Q: The target is a DUF4258 domain-containing protein from Colwellia, possibly just one domain of it: MYTNHALVRMQQRAISQSTIEALLEFGEIEFHRGCEVFSLRKSICKKLIKLKIISKSLFEKLNGTYVIMKGDLVITVGHRYRRFKRSRK

The starting design is a 78-residue minibinder: MKELRELLREKFKDRVKFISSSGGRFSMSKGKDQYALIVIEIGGKLVLWRAAATPDAKNDSLFKEFIKAVEEFIKEYN

This is the structural model for those sequences.
Amino acid sequence: MYTNHALVRMQQRAISQSTIEALLEFGEIEFHRGCEVFSLRKSICKKLIKLKIISKSLFEKLNGTYVIMKGDLVITVGHRYRRFKRSRK
Amino acid sequence: MKELRELLREKFKDRVKFISSSGGRFSMSKGKDQYALIVIEIGGKLVLWRAAATPDAKNDSLFKEFIKAVEEFIKEYN
């Protein structure tokens, strides 16, 4: 279930529903201010590709993308280190 | 996955609040402590894919009990 805010952010940041579903199904989970933040490390994405669970094209969309959840509700989505950020490995 | 969800709810109903219960994601809380487990299916078998807890809760016996209950279910299911 998505808030209107999350739907707007998906459009603004070109984040597909399939990308979000993959993050929710396979993502690493961090807890921030009562919310769950989902993201995927590159190494885990490579493992999922080898297992034929995700495609290479989906992997490219997952890298650097995060989803914030409150319960079953998608609060927002975004990209990390997309622009103007210092290098991070 | 419906059976695992019912098992966890019955076993832990007096100790945690369930805050998410869709798919293979099991999110629970007790006060400030939060716990999340992700179970996925690979090749027709269930796997405990992720287990996470807030920093103060990651060594709690409750978290370990969650993990053990899920691992025991998976072993029997597979």
């Amino acid at each position: 279930m998505y808030t209107n805010h999350a739907l707007v952010r998906m459009q603004q940041r070109a984040i597909s529903q399939s990308t979000i579903e993959a993050l929710l199904e396979f993502g690493e989970i961090e807890f921030h201010r009562g919310c769950e933040v989902f993201s995927l490390r590159k190494s885990i994405c490579k493992k999922l590709i080898k297992l034929k669970i995700i495609s290479k094209s989906l992997f490219e969309k997952l890298n650097g993308t995060y989803v914030i959840m409150k319960g079953d509700l998608v609060i927002t989505v975004g990209h990390r280190y997309r622009r103007f950020k210092r290098s991070r490995k | 996955m419906k059976e695992l969800r019912e098992l966890l709810r019955e076993k832990f109903k007096d100790r945690v609040k369930f805050i998410s219960s869709s798919g293979g994601r099991f999110s629970m809380s007790k006060g400030k402590d939060q716990y999340a487990l992700i179970v996925i299916e690979i090749g027709g078998k269930l796997v405990l894919w992720r287990a996470a807890a807030t920093p103060d809760a990651k060594n709690d016996s409750l978290f370990k009990e969650f993990i053990k209950a899920v691992e025991e279910f998976i072993k029997e299911y597979n």

Where do they meet?

A: Four binder strands face a site combining the target's hydrophobic Phe26, Ile29, Phe31 and Phe38 with its acidic Glu28, Glu36 and Asp72. All structures and outcomes here are computed, not measured. Each round puts mutations into the binder and compares the result with the running best.

Q: What does Ser20Ala/Arg25Leu/Ala36Arg do?

A: Predicted affinity falls, and no reliable pose emerges. Arg25, on strand 2, originally forms salt bridges with the target's Glu36 and Asp72, and Ser20, on strand 1, hydrogen-bonds to Asp72. Neither replacement side chain can do that. On strand 3, a bulky charge also replaces the alanine against the target's Ile29 and Phe31. Any of these could hurt.

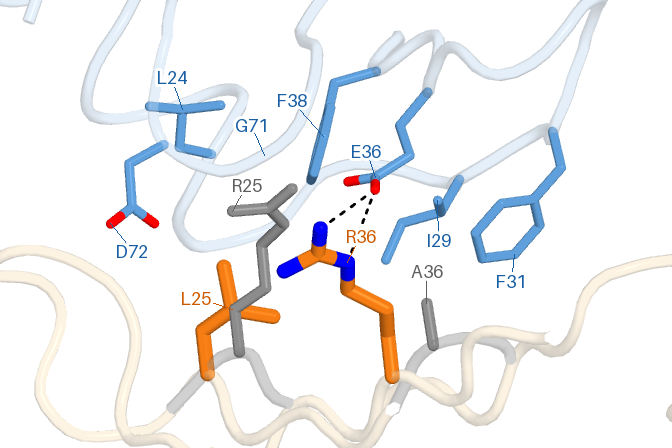
Ala36Arg and Arg25Leu near the target's Ile29, Phe31, Glu36 and Asp72, with old side chains gray, new ones orange and target residues blue. Dashes in these pictures mark polar contacts in a single prediction; the text goes by what most predictions agree on, which may be fewer bonds.

Q: And Arg25Ile/Ala53Val?

A: Predicted affinity falls sharply, again without a dependable pose. Isoleucine offers the target's acids no charge, though the enlargement of strand 4's Ala53, which only grazes the target's Phe31, may also matter.

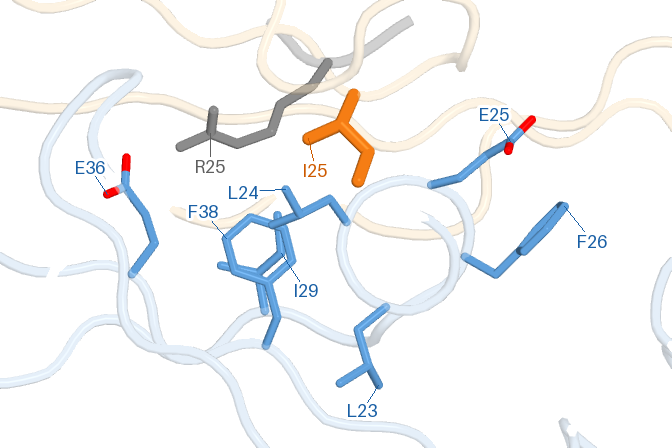
Arg25Ile with the target's Ile29, Glu36 and Phe38.

Q: What about Gly23Lys/Gln34Leu?

A: Predicted affinity rises, making this the running best. Leu34, on strand 3, rests against the target's Phe31 and Gly34 as glutamine did, and loop position 23 has no lasting contact before or after. Leucine may suit the aromatic ring, or lysine the acidic surface, but the contacts don't settle it.

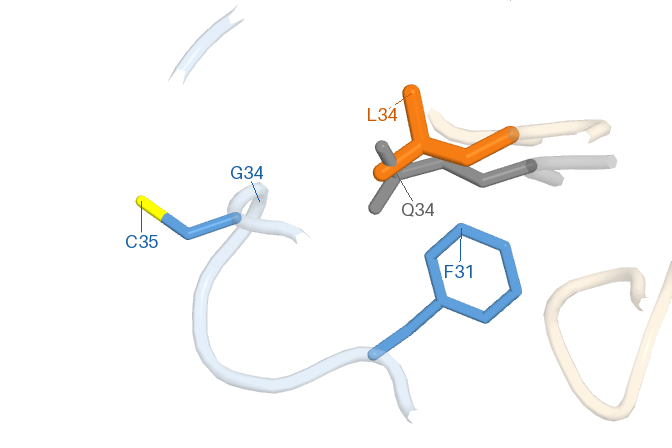
Gln34Leu beside the target's Phe31 and Gly34.

Q: How does Ile19Gln/Arg25His/Ala52Ser fare?

A: There is a large fall in predicted affinity. His25 hydrogen-bonds to the target's Glu36 and touches Phe38, but loses both salt bridges and arginine's hydrogen bond to the Gly71 backbone, probably because it is shorter and mostly neutral. Ser52, on strand 4, adds a bond to the target's Ile29 backbone, while Gln19 stays peripheral. The binder's Arg50 also leaves the target's Glu28 and approaches its like-charged Arg41.

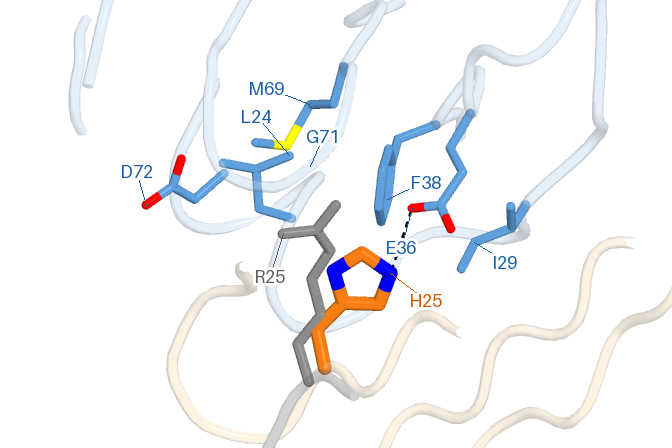
Arg25His with the target's Glu36, Phe38, Gly71 and Asp72.

Q: What happens with Ser21Leu/Arg25Gln/Ser27Asp?

A: Predicted affinity falls steeply, and the pose is uncertain. Glutamine removes Arg25's charge, while on the same strand aspartate replaces a serine that hydrogen-bonds to the target's Glu36, plausibly bringing repulsion. Ser21 bonds to the target's Asp72 through its backbone, so leucine's effect is harder to judge.

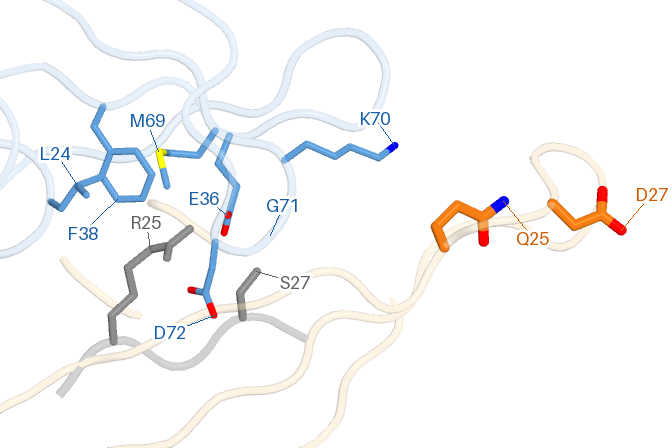
Arg25Gln and Ser27Asp laid onto the earlier design's pose, near the target's Glu36 and Asp72.

Q: And Ile19Glu/Leu34Gln/Ile38Lys?

A: Predicted affinity rises, and all three carry forward. On strand 3, Ile38 lies against the target's Glu25 and Ile29; lysine gives up Ile29 but forms a salt bridge with Glu25. The restored Gln34 keeps its packing and hydrogen-bonds to the target's Gly34 backbone. Glu19 barely reaches the target, so the two polar contacts are the likelier contributors.

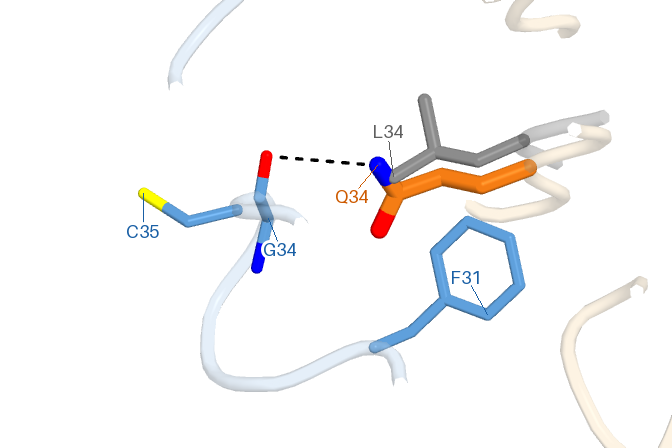
Leu34Gln beside the target's Phe31 and Gly34.

Q: What does Gln34Arg/Lys38Gln do?

A: It makes predicted affinity fall. Arg34 keeps the target's Phe31 but loses Gly34. Gln38 trades the salt bridge for packing on the target's Ile29 and hydrogen bonds to the backbone of Leu24, Glu25 and Gly27. The binder's Lys23 now pairs with Glu25, yet these new contacts apparently don't compensate.

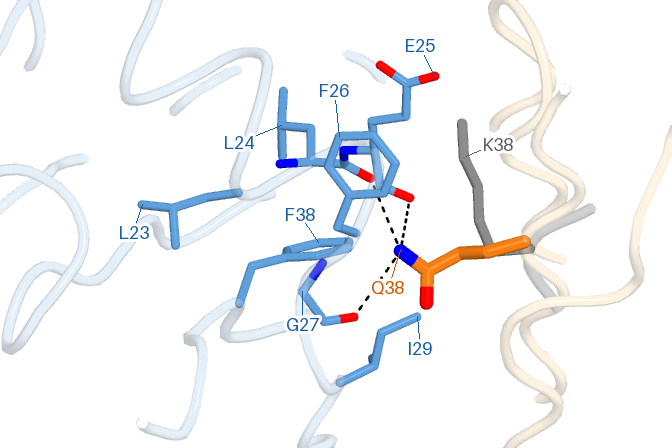
Lys38Gln with the target's Leu24, Glu25, Gly27 and Ile29.

Q: What about Arg25Lys/Ala52Gly/Thr54Ser?

A: Predicted affinity falls a long way. Lys25 keeps the target's Glu36 and Phe38 but loses Asp72, Gly71 and Met69, suggesting that one amino group cannot span what arginine's broad guanidinium does. The binder's Ser20 also loses its bond to Asp72. Meanwhile, trimming Ala52 and the loop residue Thr54 leaves both only brushing the target's Phe31.

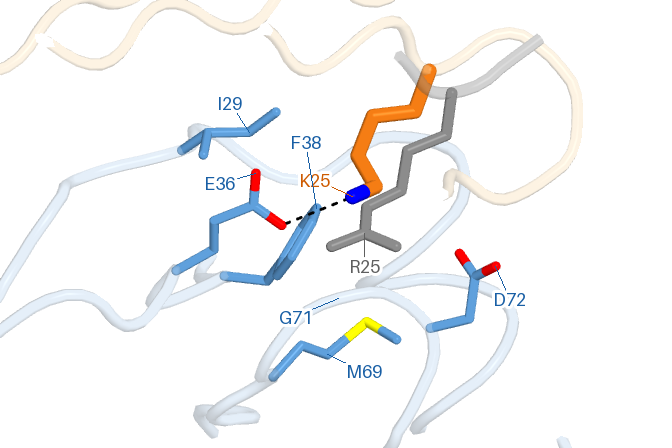
Arg25Lys with the target's Glu36, Met69, Gly71 and Asp72.

Q: How does Lys23Arg/Ser27Ala/Lys38Asp fare?

A: Predicted affinity falls heavily, with no trustworthy pose. Ala27 lacks the hydroxyl that bonds to the target's Glu36, and Asp38 would put a negative charge by the target's Glu25. Both seem costlier than exchanging one positive residue for another at loop position 23.

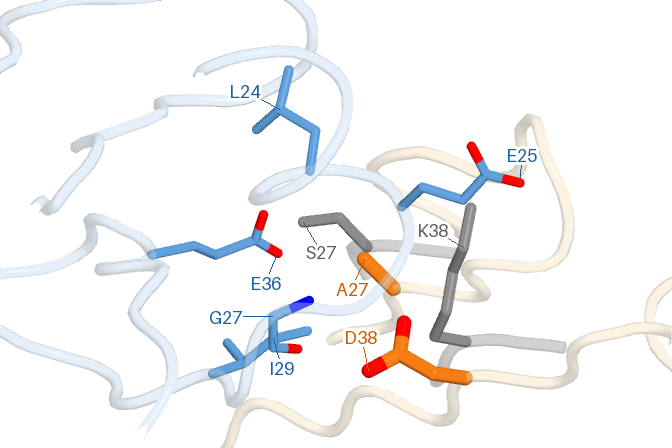
Lys38Asp and Ser27Ala near the target's Glu25 and Glu36.

Q: And Ile40Val/Ala53Gly?

A: Predicted affinity is about unchanged, so the running best stays. Val40, on strand 3, packs against the target's Glu25 and Phe26 as isoleucine does, and Gly53, like alanine, hardly meets Phe31. Both positions seem to tolerate losing a carbon.

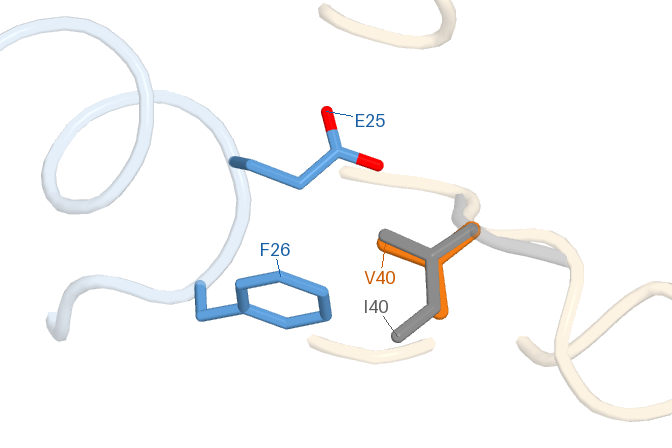
Ile40Val against the target's Glu25 and Phe26.

Q: What happens with Glu19Phe/Tyr35Gly/Arg50Met?

A: Predicted affinity falls. Phe19 gains packing on the target's Gly71 and Asp72, but the binder's Ser20 and Arg25 lose their bonds to Asp72, and Gln34 loses its hydrogen bond. Met50, on strand 4, still lies against the target's Glu28, without arginine's complementary charge. Position 35 hardly touches the target either way, though glycine may loosen strand 3.

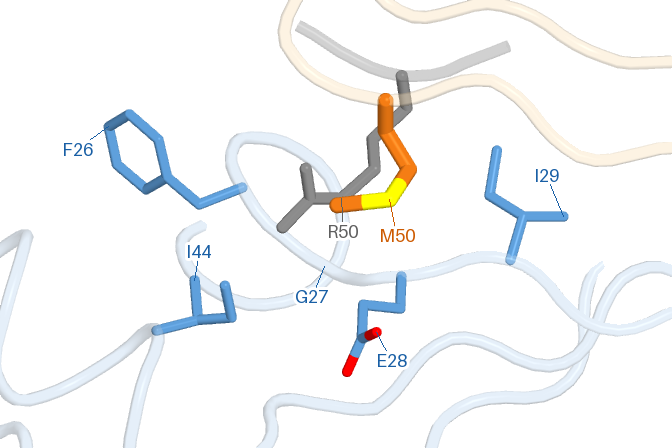
Arg50Met near the target's Glu28 and Ile29.

Q: What about Arg15Lys/Lys23Ser/Ser29Thr?

A: Predicted affinity holds roughly level, and none is kept. Loop position 15 and strand 2's position 29 stay clear of the target, while Ser23 just brushes its Glu25. A charge at position 23 therefore looks dispensable.

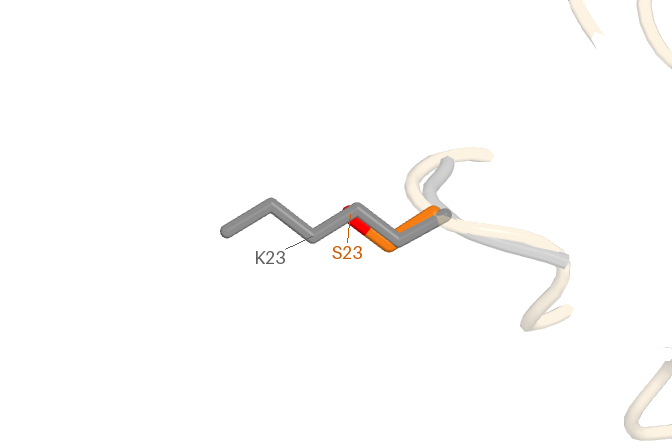
Lys23Ser, with no target residue close enough to be drawn.

Q: And Ala36Met/Arg50Met?

A: Predicted affinity falls markedly. Met36 touches the target's Ile29 and Phe31 as alanine does, and Met50 keeps Glu28 and adds Ile29, so lost contacts don't explain it. Crowding at position 36 or the missing charge at 50 might.

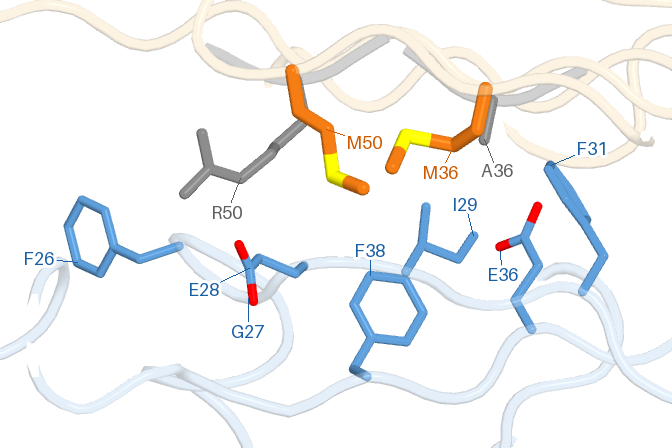
Arg50Met and Ala36Met with the target's Glu28, Ile29 and Phe31.

Q: How does Gln34Ile/Arg50Asn fare?

A: The fall in predicted affinity is large. Ile34 retains the packing but cannot make glutamine's hydrogen bond to the target's Gly34, and Asn50 meets the target's Glu28 uncharged. Every variant replacing Arg50 does worse, hinting that its charge matters, although it never changes alone.

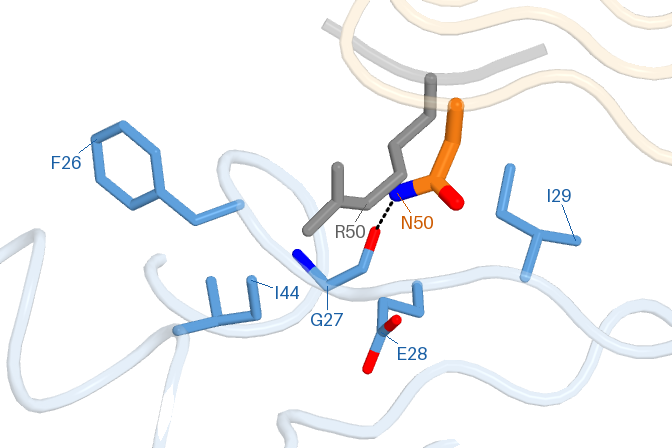
Arg50Asn near the target's Glu28 and Ile29.

Q: What does Ser22Thr/Ser27Pro/Gln34Glu do?

A: Predicted affinity falls sharply. Pro27 loses the hydrogen bond to the target's Glu36 and may distort strand 2. Glu34 keeps its packing but loses the bond to the target's Gly34. On strand 1, Thr22 and its neighbors gain backbone hydrogen bonds to the target's Asp72, apparently too little to make up for this.

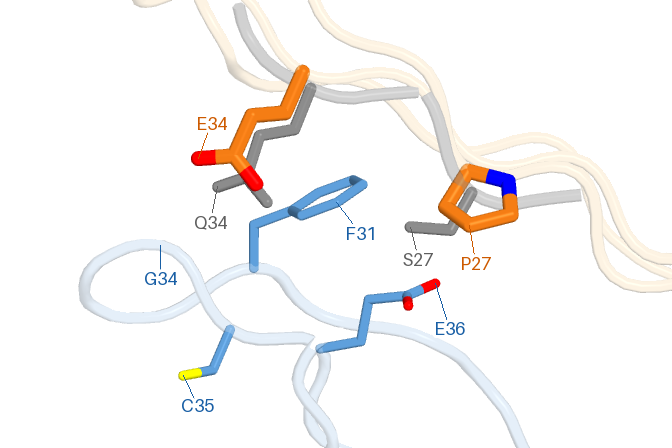
Gln34Glu and Ser27Pro with the target's Phe31, Gly34 and Glu36.

Q: And Lys23Asn/Tyr35Ile/Ala53Val?

A: Predicted affinity falls steeply, and no convincing pose forms. None of the original residues does more than graze the target, so contacts offer no explanation. Both variants carrying Val53 lack a reliable pose, which could mean that branching there disturbs the binder's sheet.

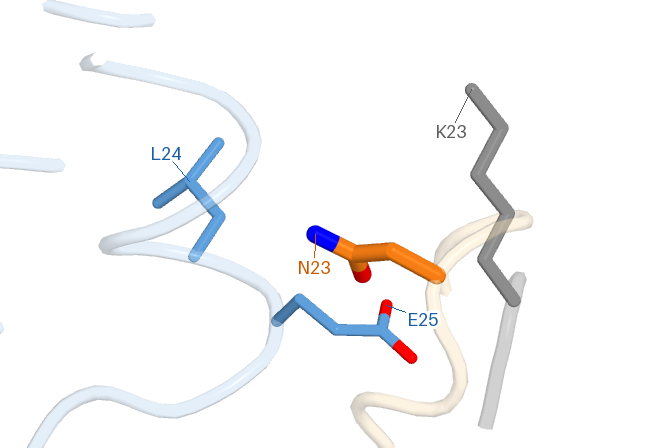
Lys23Asn near the target's Leu24 and Glu25.

Q: What about Glu41Arg/Gly43Lys/Tyr77Glu?

A: Predicted affinity rises, and this becomes the running best. Arg41 on strand 3 and Glu77 on helix 2 make no lasting target contact, like the residues they replace, and loop residue Lys43 only skims the target's Leu51. Effects on overall charge or the binder's fold are possible, but the contacts don't show the cause.

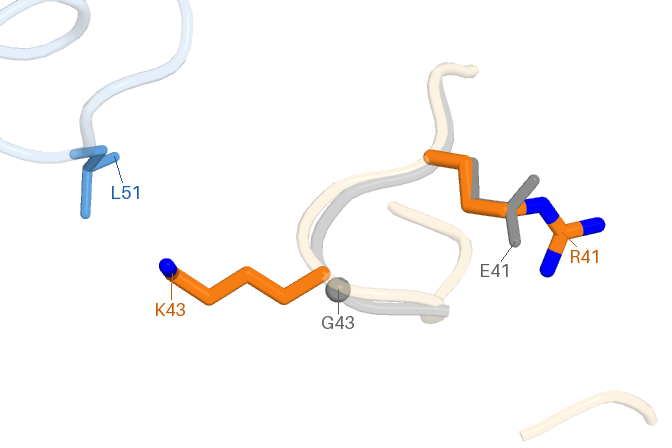
Gly43Lys and Glu41Arg with the target's Leu51.

Q: Which design is best overall?

A: The one from that round, with a confidently modelled interface and predicted affinity far above the start. It carries Ile19Glu/Gly23Lys/Ile38Lys/Glu41Arg/Gly43Lys/Tyr77Glu, with position 34 back to glutamine.

Its sequence is: MKELRELLREKFKDRVKFESSSKGRFSMSKGKDQYALKVIRIKGKLVLWRAAATPDAKNDSLFKEFIKAVEEFIKEEN

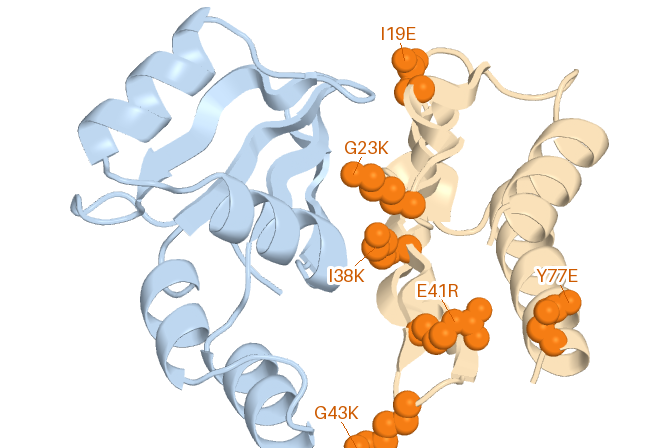
The final complex, with the target pale blue, the binder pale orange and side chains that differ from the start as orange spheres.

Q: What does this target want from a binder?

A: Since the mutations come in groups, single positions are judged by inference. The predictions favor arginine at 25, bridging the target's Glu36 and Asp72, supported by the small hydrogen-bonding Ser20 and Ser27. They also favor Lys38 opposite the target's Glu25, and Arg50 beside its Glu28.

Around the target's Phe31, they favor the compact Ala36, Ala52 and Thr54, plus Gln34, which both packs and hydrogen-bonds, although leucine there also appears in an improved design. The binder's Trp49 covers the target's Phe26 and Leu48, and Ile42 meets its Ile53, though neither is varied. Isoleucine or valine serves at 40.

The predictions argue against replacing Arg25, even with lysine, and against acids at 27 or 38, bulk at 36, proline at 27 and probably valine at 53.